The starting design was a helical minibinder of 91 residues, modelled against an archaeal histone.

Target sequence: MIMIKMSELPIAPVTRLIRNAGAERVSDDASQELIRLLEEEAEKIAGKAINLARHAKRKTVTREDIEEATK

Starting binder sequence: HMSLEEIDRKYSNKLENAAKQPMPPELHNQLGKKLAELGDLRAQIKKGPSDDLRAQKEKVIAEIREIMKKLFPEAADIMAAMKADRAMALQ

This is the structural model for those sequences.
Amino acid sequence: MIMIKMSELPIAPVTRLIRNAGAERVSDDASQELIRLLEEEAEKIAGKAINLARHAKRKTVTREDIEEATK
Amino acid sequence: HMSLEEIDRKYSNKLENAAKQPMPPELHNQLGKKLAELGDLRAQIKKGPSDDLRAQKEKVIAEIREIMKKLFPEAADIMAAMKADRAMALQ
Repeated sequence: MIMIKMSELPIAPVTRLIRNAGAERVSDDASQELIRLLEEEAEKIAGKAINLARHAKRKTVTREDIEEATK
Repeated sequence: HMSLEEIDRKYSNKLENAAKQPMPPELHNQLGKKLAELGDLRAQIKKGPSDDLRAQKEKVIAEIREIMKKLFPEAADIMAAMKADRAMALQ
């Protein structure tokens, strides 16, 4: 996977969230920072959840893996 | 068993539903203010990095995370589940 593909998550709903949250006084740079923050947090959670599934010798990440990874 | 297209569609629908929820006006305003503050700090760090500016940025990031937990408690989890499912499908 290349760096560009890591940033290609569907962001339209997140962008709508940012616009609803304060679009009149929020710059595009600030909106992109929120997207980056959410992606960074999601990457940490996903990495932990994938490790949990692989440690259990599963090929599927479960909701429980995600919940454990967020503690 | 799910294709990448099926995974993307499943989680895009979940994120879309989360984005349609009503927002408390006070949290809406707080998020906007903190996002602007973060943008200003990023610009300052780009011009002249310092440990003090980076520490201030981390504080603002933590505040944004707390606000996001109240507005969209599942957003990071949904994105993480999507990333995890995509990674498993690619192996």

The binder's first helix lay against target Pro13 and Arg16, while its second and third covered a surface including target Ala21, Val26, Leu34 and Leu37. Its fourth helix ran past target Ala42, Ile45 and Ile66 toward Val61. All structures and binding effects here were computed, and experiments might show otherwise.

## Variant 1: Leu31Trp

Leu31Trp had an essentially neutral predicted effect and was not kept. In the second helix, leucine had made no steady target contact, whereas tryptophan reached target Ile18, Ala21 and Leu34. Other contacts slipped, including a hydrogen bond from binder His28 to the target Gly22 backbone, perhaps offsetting the added packing.

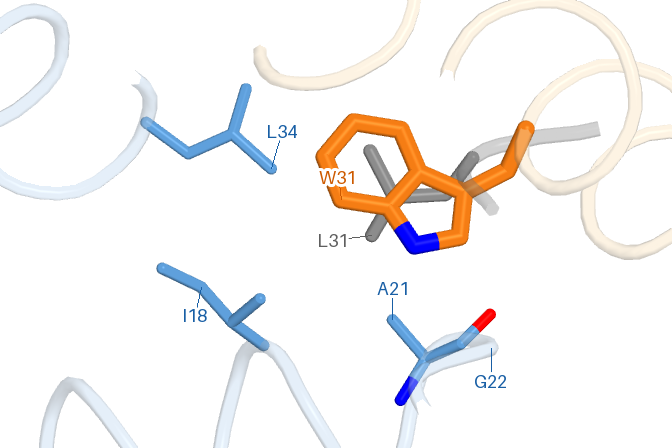
Leu31Trp is shown with the old side chain gray, the new one orange, and target Ile18, Ala21, Gly22 and Leu34 blue. In every panel, a dashed line is a polar contact in that particular model; the description keeps to bonds found in a majority of the models.

## Variant 2: Glu16Leu/Ala80Lys/Asp85Ala

Glu16Leu/Ala80Lys/Asp85Ala was predicted to destabilize the complex, and the variant could not be placed reliably. Binder Glu16 had formed a salt bridge with target Arg16, Ala80 had nestled against target Ala42, Ile45 and Ala46, and Asp85 had only grazed target Val61. Losing the ion pair or crowding lysine into a nonpolar site could have been responsible.

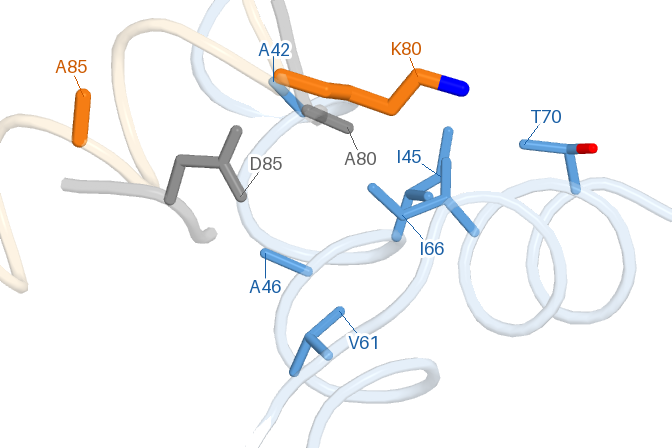
Ala80Lys and Asp85Ala appear with target Ala42, Ile45, Ala46 and Val61.

## Variant 3: His28Ser

The predicted effect of His28Ser was positive, making this the running best. In the second helix, histidine had hydrogen-bonded to the backbone of target Asn20, Ala21 and Gly22. Serine retained only the hydrogen bond and packing with Ala21. A compact hydroxyl may have suited the end of this target helix, although the contacts alone did not explain the gain.

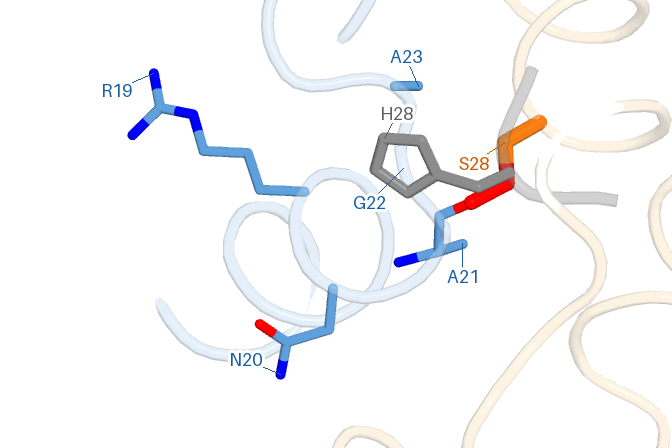
His28Ser is drawn beside target residues Arg19 through Ala23.

## Variant 4: Lys83Trp

Lys83Trp had a negative predicted effect and left the binding arrangement uncertain. From the fourth helix, lysine had formed salt bridges with target Glu39 and Glu43 while resting on Ala42. A bulky, uncharged indole probably matched this acidic patch poorly.

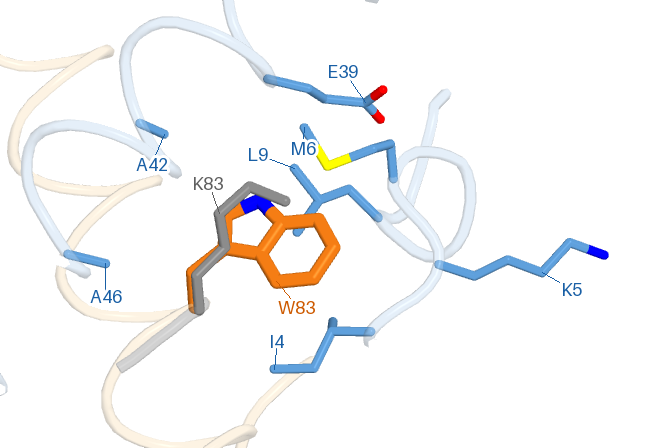
Lys83Trp is shown with target Leu9, Glu39, Ala42 and Ala46.

## Variant 5: Phe72Ile

Phe72Ile was predicted to destabilize the complex. From the loop before the fourth helix, phenylalanine had reached target Leu17 and Ile18, but isoleucine found no consistent partner. Hydrophobicity alone seemed insufficient when the side chain was shorter and branched close to the backbone.

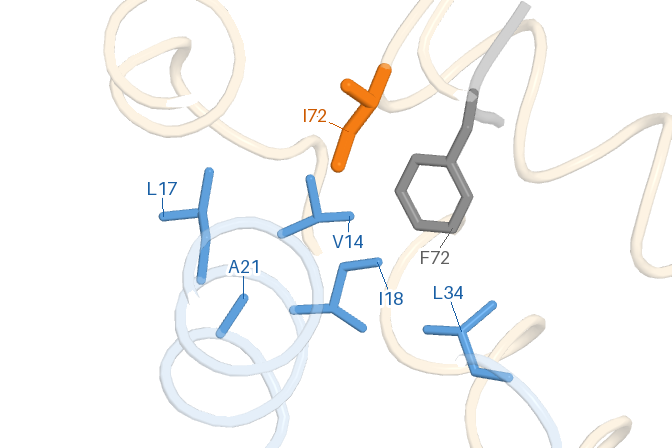
Phe72Ile appears with target Leu17, Ile18, Ala21 and Leu34.

## Variant 6: Asp77Lys

Asp77Lys was predicted to stabilize the complex greatly and joined Ser28 in the running best. Aspartate in the fourth helix had leaned on target Ile66. Lysine preserved that contact, extended to target Glu67 and Thr70, and formed a salt bridge with Glu67. The reversal plausibly replaced repulsion with attraction, while the longer chain added packing.

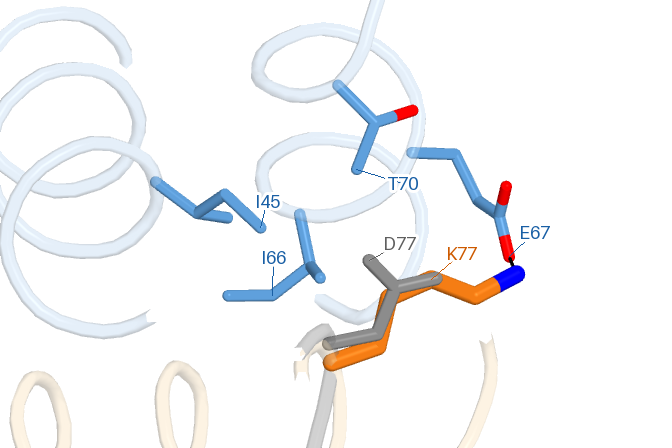
Asp77Lys is drawn with target Ile45, Ile66, Glu67 and Thr70.

## Variant 7: Asp51Pro

Predicted stability hardly changed with Asp51Pro, and the running best stood. Neither residue made lasting contact with the target from this position in the third helix. Proline was probably tolerated because it lay near the helix's start, where a backbone hydrogen-bond donor is dispensable.

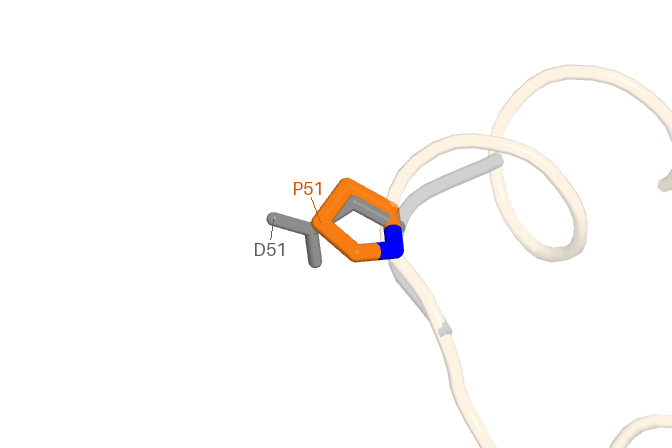
Asp51Pro is shown with the old binder overlaid on the new pose and no target residue near enough to draw.

## Variant 8: Leu15Trp

For Leu15Trp, the predicted effect was strongly negative. Leucine in the first helix had rested on target Pro10 and Pro13, whereas tryptophan met Pro13 and Val14. Binder Ser28 and Phe72 lost their respective hydrogen bond and packing with target Ala21, and binder Met82 parted from target Pro10. These scattered losses suggested that the large ring disturbed the binder's seating.

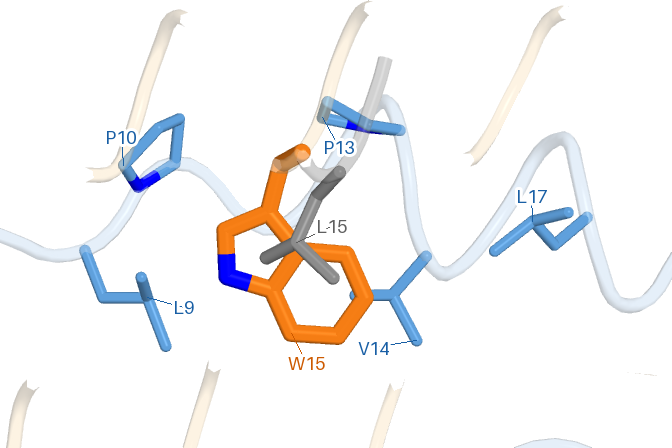
Leu15Trp appears beside target Pro10, Pro13 and Val14.

## Variant 9: Gln91Asp

Gln91Asp was predicted to be about neutral and was not retained. The binder's terminal glutamine had brushed target Arg54, and aspartate made a salt bridge with it, while binder Lys77 lost its packing against target Glu67. An ion pair at a presumably mobile chain end may have been worth little.

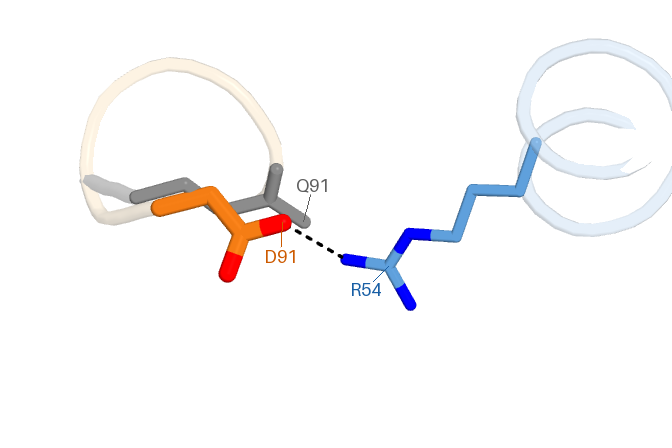
Gln91Asp is drawn with target Arg54.

## Variant 10: Ser12Val

Ser12Val made no appreciable difference to predicted stability, so serine stayed. It had skimmed target Pro10 and Pro13 from the first helix, while valine settled against Pro10. This small nonpolar contact apparently added little.

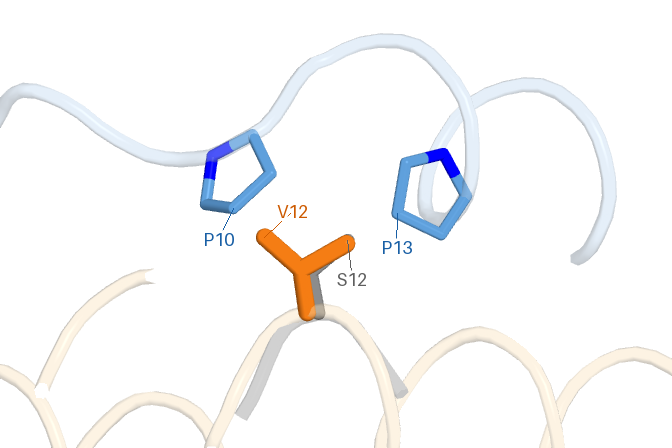
Ser12Val is shown beside target Pro10 and Pro13.

## Variant 11: Met82Ile

The predicted effect of Met82Ile was negative. Both side chains touched target Leu9 and Pro10, but neighbouring binder Ala81 lost target Ile66 as binder Lys83 gained target Leu9. Replacing flexible methionine with a branched residue may have shifted the fourth helix unfavorably.

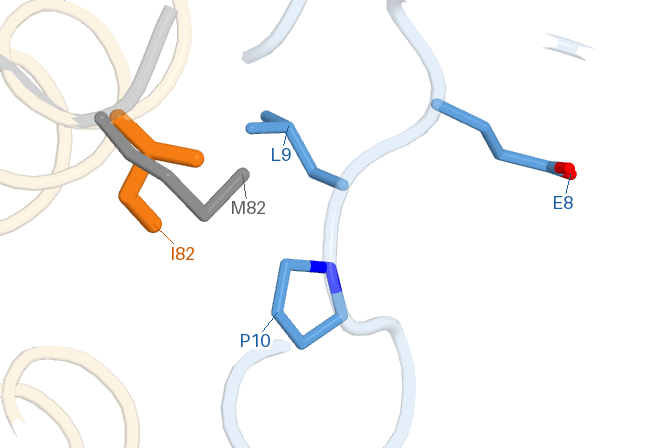
Met82Ile appears with target Glu8, Leu9 and Pro10.

## Variant 12: Glu16Gln/Ile61Arg/Ala80Phe

Together, Glu16Gln/Ile61Arg/Ala80Phe were predicted to destabilize the complex severely, and no dependable arrangement emerged. The edits removed the charge paired with target Arg16, introduced a charge where isoleucine had met target Leu37, and put a large ring where alanine had fitted against target Ala42, Ile45 and Ala46. Each was a plausible liability, but none was tested alone.

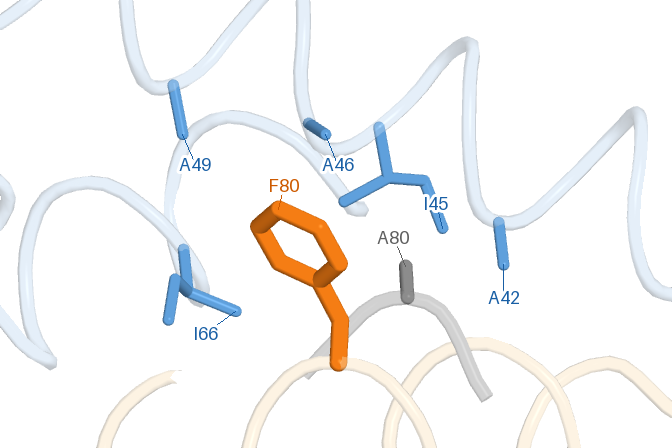
Ala80Phe is drawn with target Ala42, Ile45, Ala46, Ala49 and Ile66.

## Variant 13: Met88Ala

Met88Ala left predicted stability much the same and was not carried forward. Late in the fourth helix, methionine had covered target Ile50, Lys59 and Val61, whereas alanine scarcely reached Lys59. That packing therefore seemed dispensable.

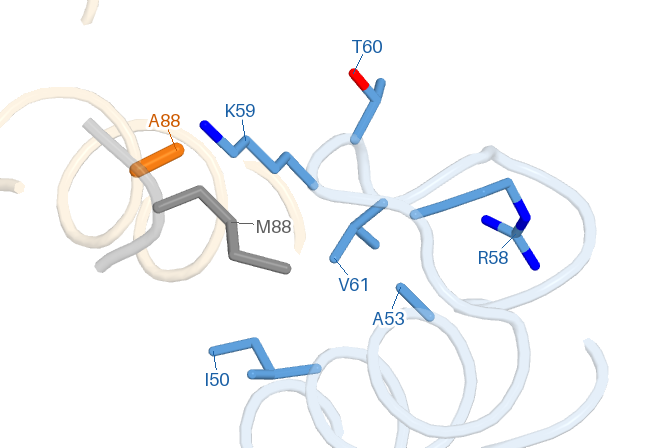
Met88Ala is shown with target Ile50, Lys59, Thr60 and Val61.

## Variant 14: Phe72Ser

Phe72Ser had a negative predicted effect. In the running best, the loop's phenylalanine lay against target Leu17, Ala21 and Leu38, and serine maintained none of these contacts. As with isoleucine, failure to reach this nonpolar patch was the likely cost.

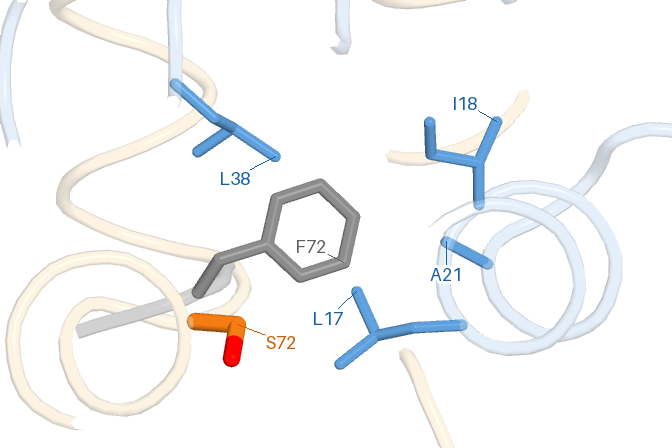
Phe72Ser appears with target Leu17, Ile18, Ala21 and Leu38.

## Variant 15: Ala76Leu

Ala76Leu was predicted to stabilize the complex and entered the running best. Alanine in the fourth helix had made only glancing contact with target Leu38, Glu41, Ala42 and Ile45. Leucine packed against Leu38 and Glu41, probably filling spare room. Salt bridges also appeared from binder Arg42 to target Asp29 and from binder Lys69 to target Glu41.

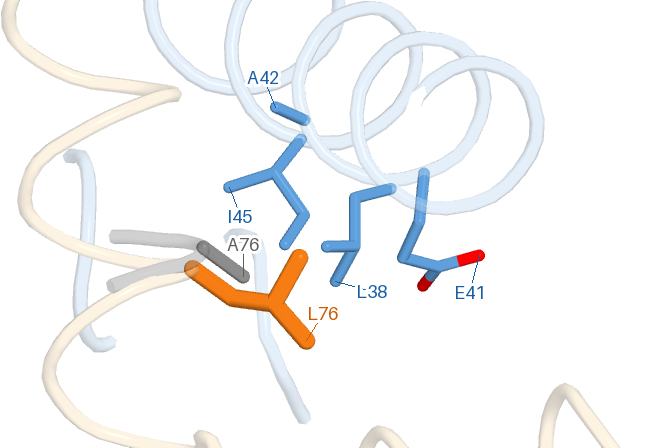
Ala76Leu is drawn beside target Leu38, Glu41, Ala42 and Ile45.

## Variant 16: Leu38Tyr/Phe72Leu/Met88Tyr

The combination Leu38Tyr/Phe72Leu/Met88Tyr had a positive predicted effect and became the running best. In the second helix, binder Leu38 had touched target Glu33; tyrosine added a hydrogen bond to it and reached target Asp29 and Ala30. Binder Leu72 preserved phenylalanine's contacts with target Leu17 and Ala21. Binder Tyr88 kept target Lys59 but exchanged Ile50 and Val61 for Thr60.

Salt bridges from binder Arg42 to target Glu33 and from binder Lys69 to target Glu41 were lost. A hydroxyl donor beside an acidic patch may have helped, but no single edit could be credited.

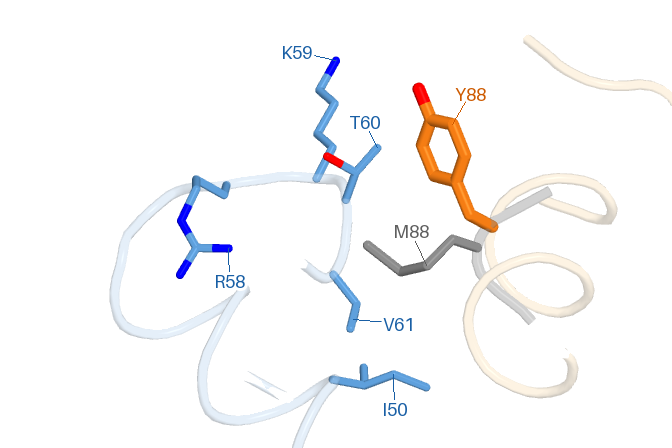
Met88Tyr is shown with target Ile50, Lys59, Thr60 and Val61.

## Variant 17: Leu35Ser

Leu35Ser was predicted to destabilize the complex. Leucine in the second helix had packed among target Ala23, Val26, Ala30 and Leu34, a nonpolar surface that small, polar serine hardly reached. Binder Tyr38 also lost its packing with target Asp29 and Ala30, and binder Lys46 its salt bridge to Asp29, suggesting that leucine had anchored this helix.

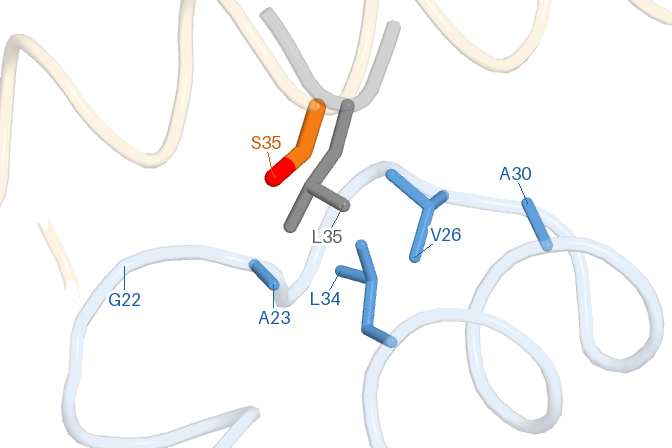
Leu35Ser appears with target Ala23, Val26, Ala30 and Leu34.

## The final design and the target's preferences

Variant 16 was the best overall, carrying His28Ser/Leu38Tyr/Phe72Leu/Ala76Leu/Asp77Lys/Met88Tyr. Its interface was modelled with confidence, and the predicted effect relative to the start was strongly positive.

Final binder sequence: HMSLEEIDRKYSNKLENAAKQPMPPELSNQLGKKLAEYGDLRAQIKKGPSDDLRAQKEKVIAEIREIMKKLLPEALKIMAAMKADRAYALQ

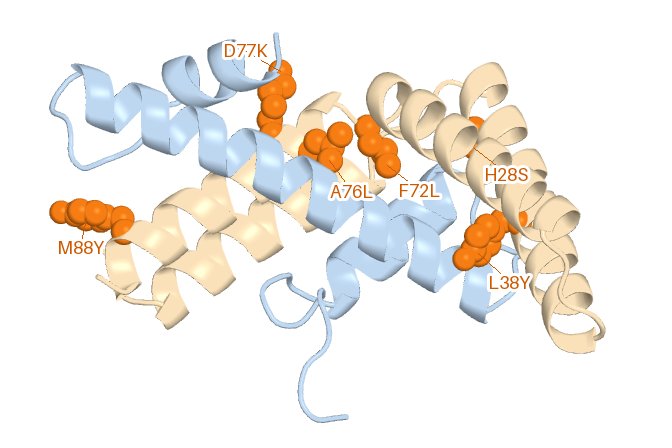
The final complex is shown with the target pale blue, the binder pale orange, and side chains that differ from the start as orange spheres.

The predictions favored well-fitted nonpolar side chains bordered by complementary charges. The clearest single gain came from binder Lys77 beside target Glu67, and lysine was also preferred to tryptophan at binder position 83, facing target Glu39 and Glu43. Nonpolar packing appeared to rest on binder Leu15, Leu35, Leu76 and Met82, with phenylalanine or leucine at position 72 to reach target Leu17. Small, polar Ser28 suited the target backbone at Ala21. Support for binder Glu16, Tyr38, Ile61 and a small residue at position 80 came only from combined edits and was less certain.

In the binder, the predictions argued against tryptophan's bulk at positions 15 and 83, isoleucine's early branching at 72 and 82, and serine at the nonpolar sites 35 and 72. They were largely indifferent to the single edits at 12, 31, 51, 88 and 91. Overall, they favored matching each site's shape and charge over simply adding contacts.